The starting design is a 63-residue minibinder, two helices joined by a loop, with no reliably predicted position on its target, a phosphoglycolate phosphatase from Gammaproteobacteria. All structures and binding changes here are computed, not measured.

Target sequence: MAKIYLFDWGGTLMVNPPEMKGKMCEWEHVEAITGAHDTLALLSQQGCKLYVATGAGDSSEADIVAAFKRVGLDEYILGYFCQSNLGIGKGTAAYYQAIVDALGIDASEITMVGDILHRDIEPAIEAGLNAIWYTPDAPREEVSSDYQQVIHLSELCEL

Starting binder sequence: SKRRERLRKKYLRRYEQLKALMIKTEKKVEQAKTGKEYKYYWKLGRRLEKMGVKQLIKAHRLQ

Co-folded model of the target and the binder:
Amino acid sequence: MAKIYLFDWGGTLMVNPPEMKGKMCEWEHVEAITGAHDTLALLSQQGCKLYVATGAGDSSEADIVAAFKRVGLDEYILGYFCQSNLGIGKGTAAYYQAIVDALGIDASEITMVGDILHRDIEPAIEAGLNAIWYTPDAPREEVSSDYQQVIHLSELCEL
Amino acid sequence: SKRRERLRKKYLRRYEQLKALMIKTEKKVEQAKTGKEYKYYWKLGRRLEKMGVKQLIKAHRLQ
């Protein structure tokens, strides 16, 4: 059965250096996270439905699409959820509930993938979604039985 | 054991305190008026996140 994924943007699909400010679509250099291209391509090939769910407040949907086009990831993404088009920022279960309402799909059928526990994982679980914590810079450590952890995005293709 | 459970709950309370600080720090990042201020709060948030994960690991190991 095809899975439905929400992906965080910075730190999960695209490199987001801390020293950079402003809209990512306007940066001199943008870069996909290692394995993002191959992972999204293979998930799409498997029939998975892929969405972006970001808390970015300074980027419109069009700005986000432009950033994804610059790294060639946009072709795999069915839709982009952001503060400007949902009317609510990331950080609480209400954000994820708004996405559930917009998709019209049971929360239990949706998996959120992100790198920040308190923004991406815990609120998604609270809203009834599945969640996968992406931790490329840390050893695999079980911190909860409520969600999975992956170290490389390609692990998603084997679930 | 009652001692392990008290210690586990102590680590979870520390995590919640660190999470509250992470949320406040994220607001400071959003409000930053200079690149120096932005960088300072962004780094602080990442450090608070790492500290929080350590508390969760400690709590989980006591289950």
């Amino acid at each position: 059965m095809a899975k439905i994924y929400l992906f965080d943007w910075g730190g999960t699909l695209m490199v987001n250096p801390p020293e950079m400010k402003g809209k990512m679509c306007e940066w001199e250099h943008v870069e996909a996270i290692t394995g993002a291209h191959d992972t999204l391509a293979l998930l799409s090939q498997q029939g998975c439905k892929l969405y972006v769910a970001t808390g970015a407040g300074d980027s419109s949907e069009a700005d986000i699409v432009a950033a994804f086009k610059r790294v060639g990831l946009d072709e795999y993404i069915l839709g982009y959820f952001c503060q400007s088009n949902l009317g609510i920022g990331k950080g609480t279960a209400a954000y994820y509930q708004a996405i559930v309402d917009a998709l019209g799909i049971d929360a239990s059928e949706i998996t959120m993938v992100g790198d920040i526990l308190h923004r991406d994982i815990e609120p998604a679980i609270e809203a009834g979604l599945n969640a996968i914590w992406y931790t490329p810079d840390a050893p695999r450590e079980e911190v909860s039985s409520d969600y999975q952890q992956v170290i490389h995005l390609s692990e998603l293709c084997e679930l | 054991s009652k001692r392990r459970e008290r210690l586990r709950k102590k680590y979870l309370r520390r995590y919640e305190q660190l999470k509250a600080l992470m949320i406040k720090t994220e607001k400071k990042v959003e409000q930053a008026k200079t690149g120096k201020e932005y960088k300072y709060y962004w780094k602080l948030g990442r450090r608070l996140e790492k500290m929080g994960v350590k508390q969760l690991i400690k709590a989980h190991r006591l289950q």

Each mutant carries one substitution in the binder and is compared with the working design, the best sequence so far.

What happens to binding in the E26D mutant? Glu26, in the first helix, has no contacts we can assign with confidence.

Prediction: It likely goes up sharply, and E26D enters the working design. The binder now has a defined position, with Asp26 hydrogen-bonding to the target's His118 and forming a salt bridge with its Arg119. Aspartate is one carbon shorter than glutamate, which probably places the charge where both partners can use it.

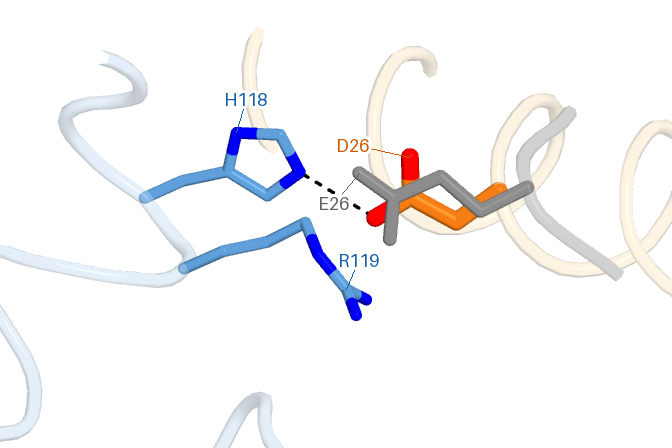
E26D beside target His118 and Arg119, with the old side chain gray, the new one orange and target residues blue. Dashes in these pictures mark polar contacts in a single prediction; a bond that most other predictions lack is treated as absent in the text.

What's the verdict on E49L? Glu49, in the second helix, hydrogen-bonds to the backbone of target Leu117.

Prediction: Unfavourable, with much weaker binding expected. Leucine rests against target Leu117 but has no polar group for that bond. Elsewhere, binder Asp26 gains packing against target His118 and binder Arg46 pairs with target Asp115, while binder His60 loses target Ser144. The gains apparently cannot repay the losses.

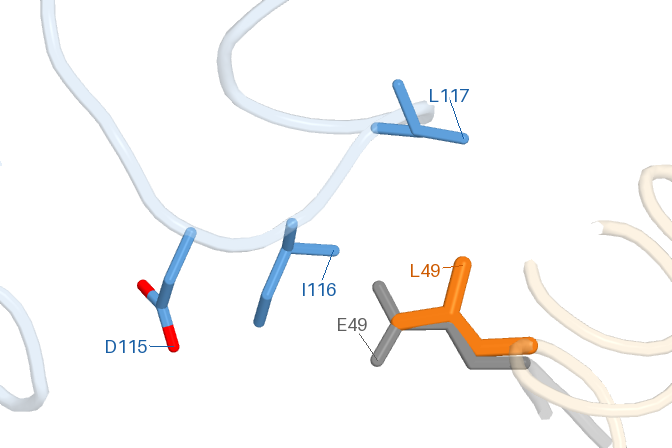
E49L with target Asp115, Ile116 and Leu117.

Weaker or stronger: the binder with V53L? Val53, a turn further along, lies against target Trp133.

Prediction: Much weaker, and the binder can no longer be placed reliably. Both side chains are hydrophobic, so the likely problem is fitting the longer leucine into a space that suits valine.

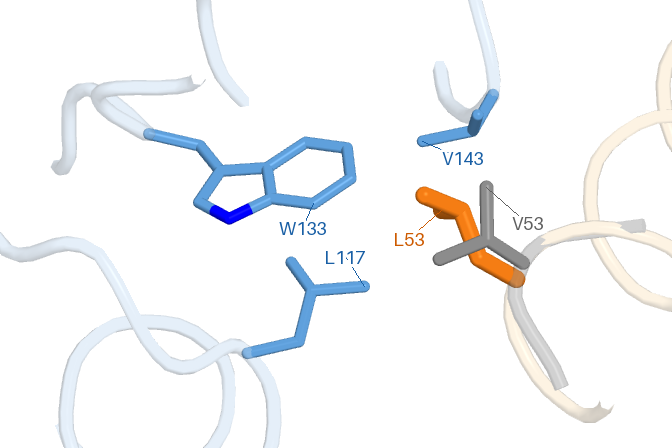
V53L laid onto the working design's pose, with target Leu117, Trp133 and Val143.

Consider Y15F, where the first helix's Tyr15 both touches and hydrogen-bonds to target Glu122. Does it raise, lower or preserve binding?

Prediction: It lowers computed binding greatly, leaving no trustworthy arrangement of the complex. Phenylalanine keeps the ring and lacks only the hydroxyl, which suggests that the hydrogen bond to the carboxylate is an important anchor.

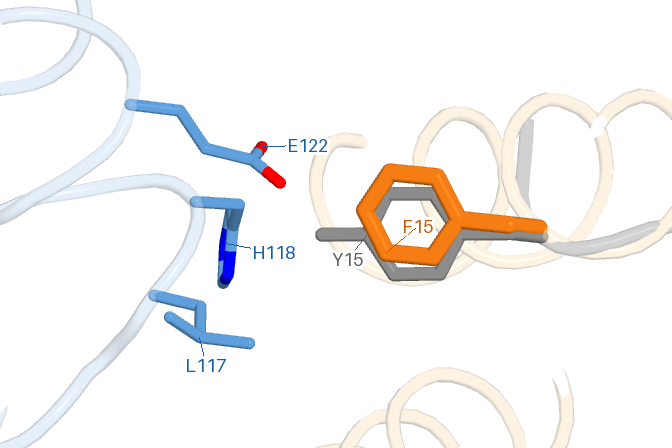
Y15F overlaid on the working design's pose, with target Leu117, His118 and Glu122.

With A32L, would the binder hold the target more firmly? Ala32 sits in the loop, its backbone hydrogen-bonded to target Lys21.

Prediction: No, far less firmly, and its placement becomes uncertain. Leucine has the same backbone groups, so its bulk may keep the loop from presenting them to the target.

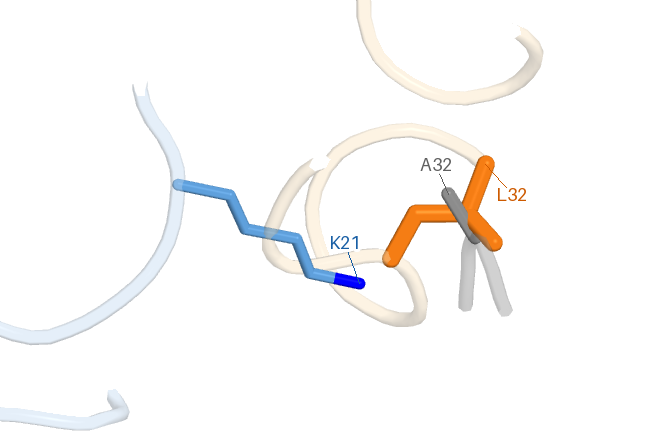
A32L laid onto the working design's pose, near target Lys21.

What happens to binding with L56I? Leu56, in the second helix, nestles against target Val143.

Prediction: It likely falls steeply. Isoleucine still touches target Val143, but binder His60 shifts its hydrogen bond to the backbone of target Glu142 and loses contact with target Ser144. Branching closer to the helix backbone may disturb the neighbouring fit.

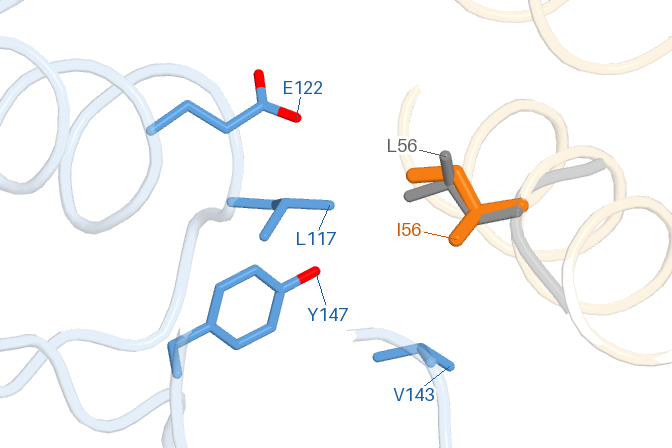
L56I among target Leu117, Glu122, Val143 and Tyr147.

What's the verdict on D26N? Asp26 links the first helix to target His118 and Arg119.

Prediction: Strongly unfavourable, with no dependable binding position. Asparagine is about the same size and can hydrogen-bond, but cannot form a salt bridge. Taken with the glutamate result, this suggests the position needs both a short reach and a negative charge.

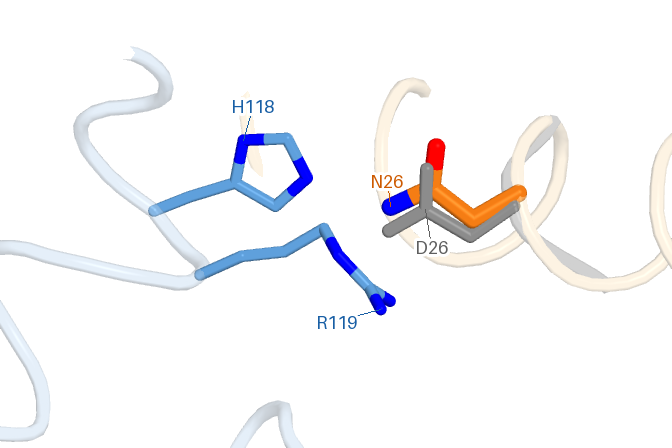
D26N with target His118 and Arg119.

Weaker or stronger: the binder with H60V? His60, late in the second helix, hydrogen-bonds to target Glu142 and lies along the target's Glu142, Val143 and Ser144.

Prediction: Far weaker. Valine still meets target Glu142 and Val143, but the hydrogen bond and the serine contact disappear. This target loop seems to reward histidine's reach and polarity.

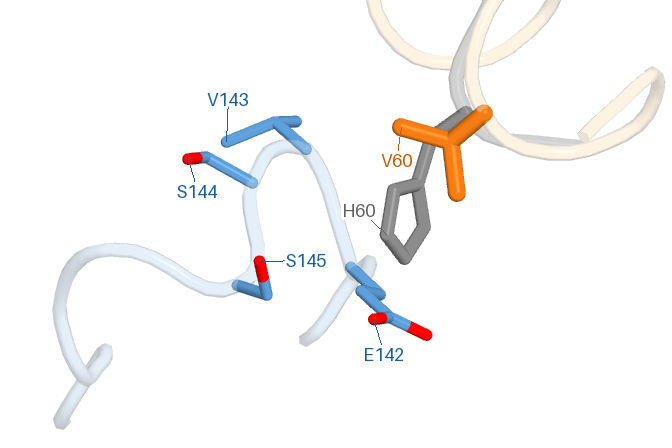
H60V beside target Glu142, Val143, Ser144 and Ser145.

Consider K19D, where the first helix's Lys19 leans on target His118 and forms a salt bridge with target Glu122. Does binding rise, fall or hold?

Prediction: It falls a long way. The binder is modelled in a different position, and Asp19 finds no lasting partner. A short acid would probably lose the packing and repel the glutamate that lysine attracts.

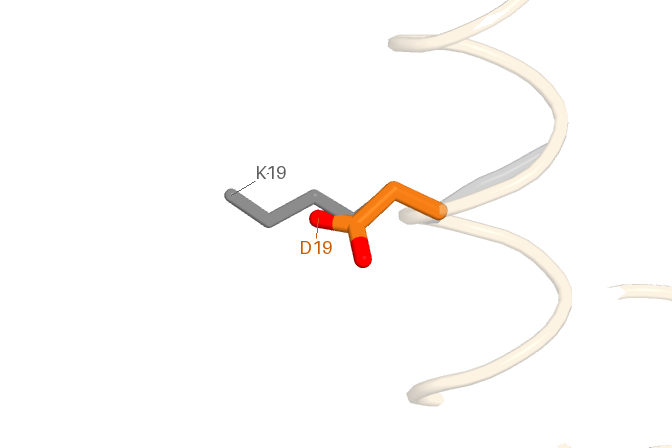
K19D with the earlier binder laid onto the new pose and no target residue close enough to draw.

Would K33A give the binder a firmer hold? Lys33, in the loop, only grazes target Lys21.

Prediction: No, about as firm as before, so the working design keeps Lys33. Alanine makes no consistent contact, and the lysine side chain apparently contributes little.

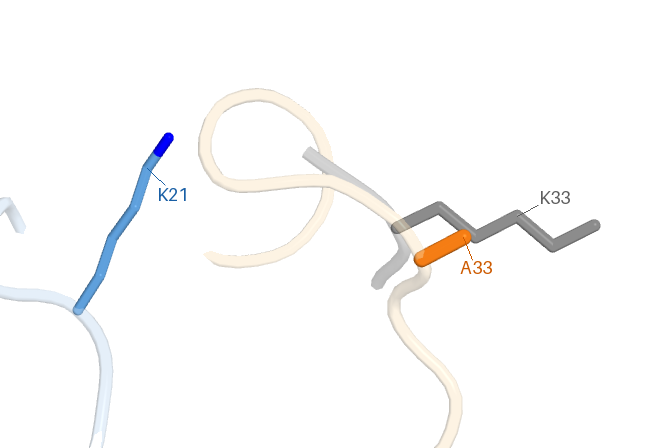
K33A near target Lys21.

What happens to binding in the R61S mutant? Arg61, near the binder's end, forms a salt bridge with target Glu141.

Prediction: It likely goes down. Serine, short and uncharged, makes no sustained contact with the target, so the lost charge pair is the probable cause.

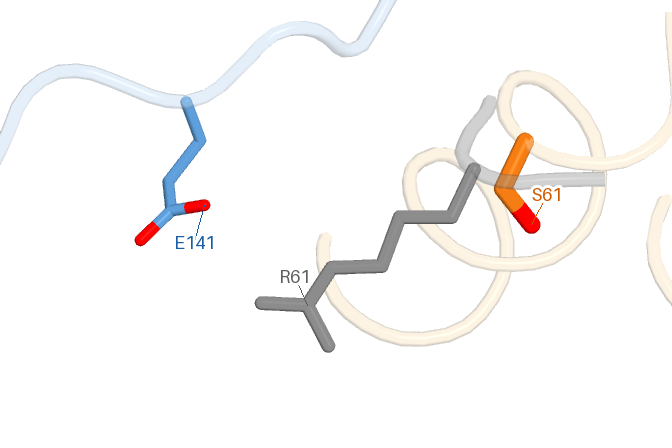
R61S with target Glu141.

What's the verdict on M22P? Met22, within the first helix, presses against target His118.

Prediction: Very unfavourable, with no convincing docked arrangement. Proline removes methionine's long packing surface and also tends to break helices. Either could be responsible, and this mutant cannot separate them.

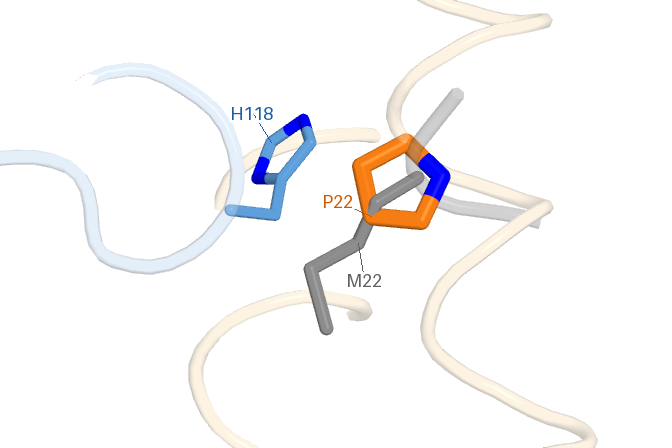
M22P overlaid on the working design's pose, beside target His118.

Weaker or stronger: the binder with R61A? Again the starting point is Arg61 paired with target Glu141.

Prediction: Weaker. Alanine has no stable target contact either. It suits a helix better than serine does, so the two results together point to the missing salt bridge more than to helix stability.

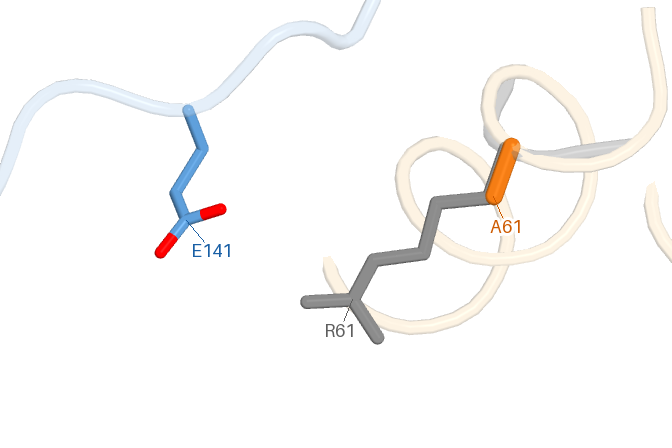
R61A with target Glu141.

Consider K39A, where Lys39, early in the second helix, just brushes target Glu19. Does it raise, lower or preserve binding?

Prediction: It raises modelled binding, and K39A joins the working design. Ala39 settles against target Pro18, while binder Lys43 gains contact with that proline and a salt bridge with target Glu19. The smaller side chain plausibly lets the helix sit closer to this target loop.

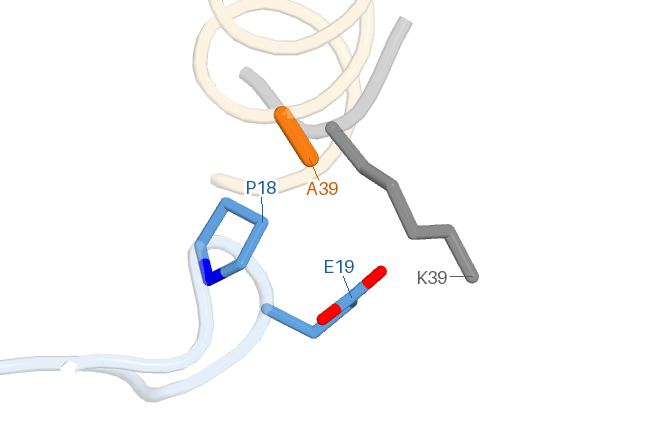
K39A beside target Pro18 and Glu19.

With E49Q, would the binder grip more firmly? Glu49 offers its hydrogen bond to the backbone of target Leu117.

Prediction: Yes, more firmly, and E49Q is carried forward. Gln49 hydrogen-bonds to the backbones of target Asp115 and Leu117 and also rests against that leucine. An amide can donate as well as accept hydrogen bonds, which probably suits exposed backbone better than a carboxylate does.

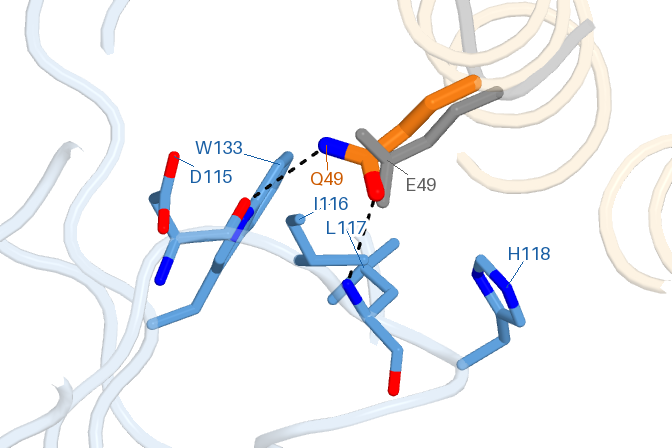
E49Q with target Asp115, Ile116, Leu117, His118 and Trp133.

What happens to binding with Q49L? Gln49 now engages the backbone at target Asp115 and Leu117.

Prediction: It likely drops, so glutamine stays. Leucine touches target Ile116 and Leu117 but gives up the hydrogen bonds. It trails both glutamate and glutamine here, suggesting that hydrophobic contact cannot replace polar bonding to this backbone.

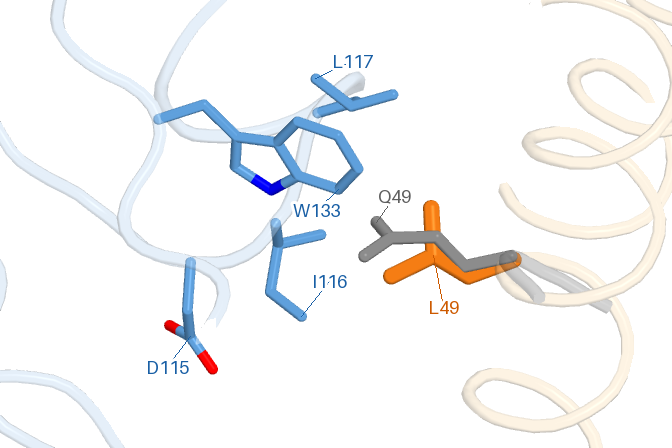
Q49L with target Asp115, Ile116, Leu117 and Trp133.

The best design of the series carries E26D, K39A and E49Q. It ranks far above the start in predicted binding, with a confidently modelled interface.

Final binder sequence: SKRRERLRKKYLRRYEQLKALMIKTDKKVEQAKTGKEYAYYWKLGRRLQKMGVKQLIKAHRLQ

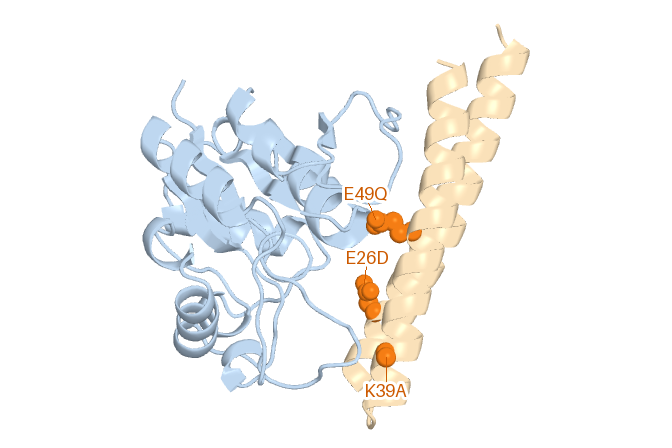
The final complex, with the target pale blue, the binder pale orange and side chains that differ from the start as orange spheres.

What, then, does this target want? Along the binder's first helix, the predictions favour partners for target His118, Arg119 and Glu122: a hydroxyl-bearing Tyr15, a positive Lys19, Met22 for packing and a short, negative Asp26. In the loop they favour a small Ala32, while Lys33 tolerates alanine.

On the second helix, they favour a small Ala39 alongside Tyr38, Trp42 and Lys43 around target Pro18, and the amide of Gln49 against the target's backbone. Binder Val53 fits target Trp133, binder Leu56 and Ile57 meet target Val143, and binder His60 follows the adjoining target loop. Binder Lys43, Arg46 and Arg61 supply positive charges for target Glu19, Asp115 and Glu141, respectively.

The predictions argue against removing or reversing paired charges, trading hydrogen-bonding groups for hydrophobic ones, and putting proline within the first helix. They also disfavour extra bulk at binder positions 32 and 53 and altered branching at 56, where shape appears to matter even among hydrophobic residues.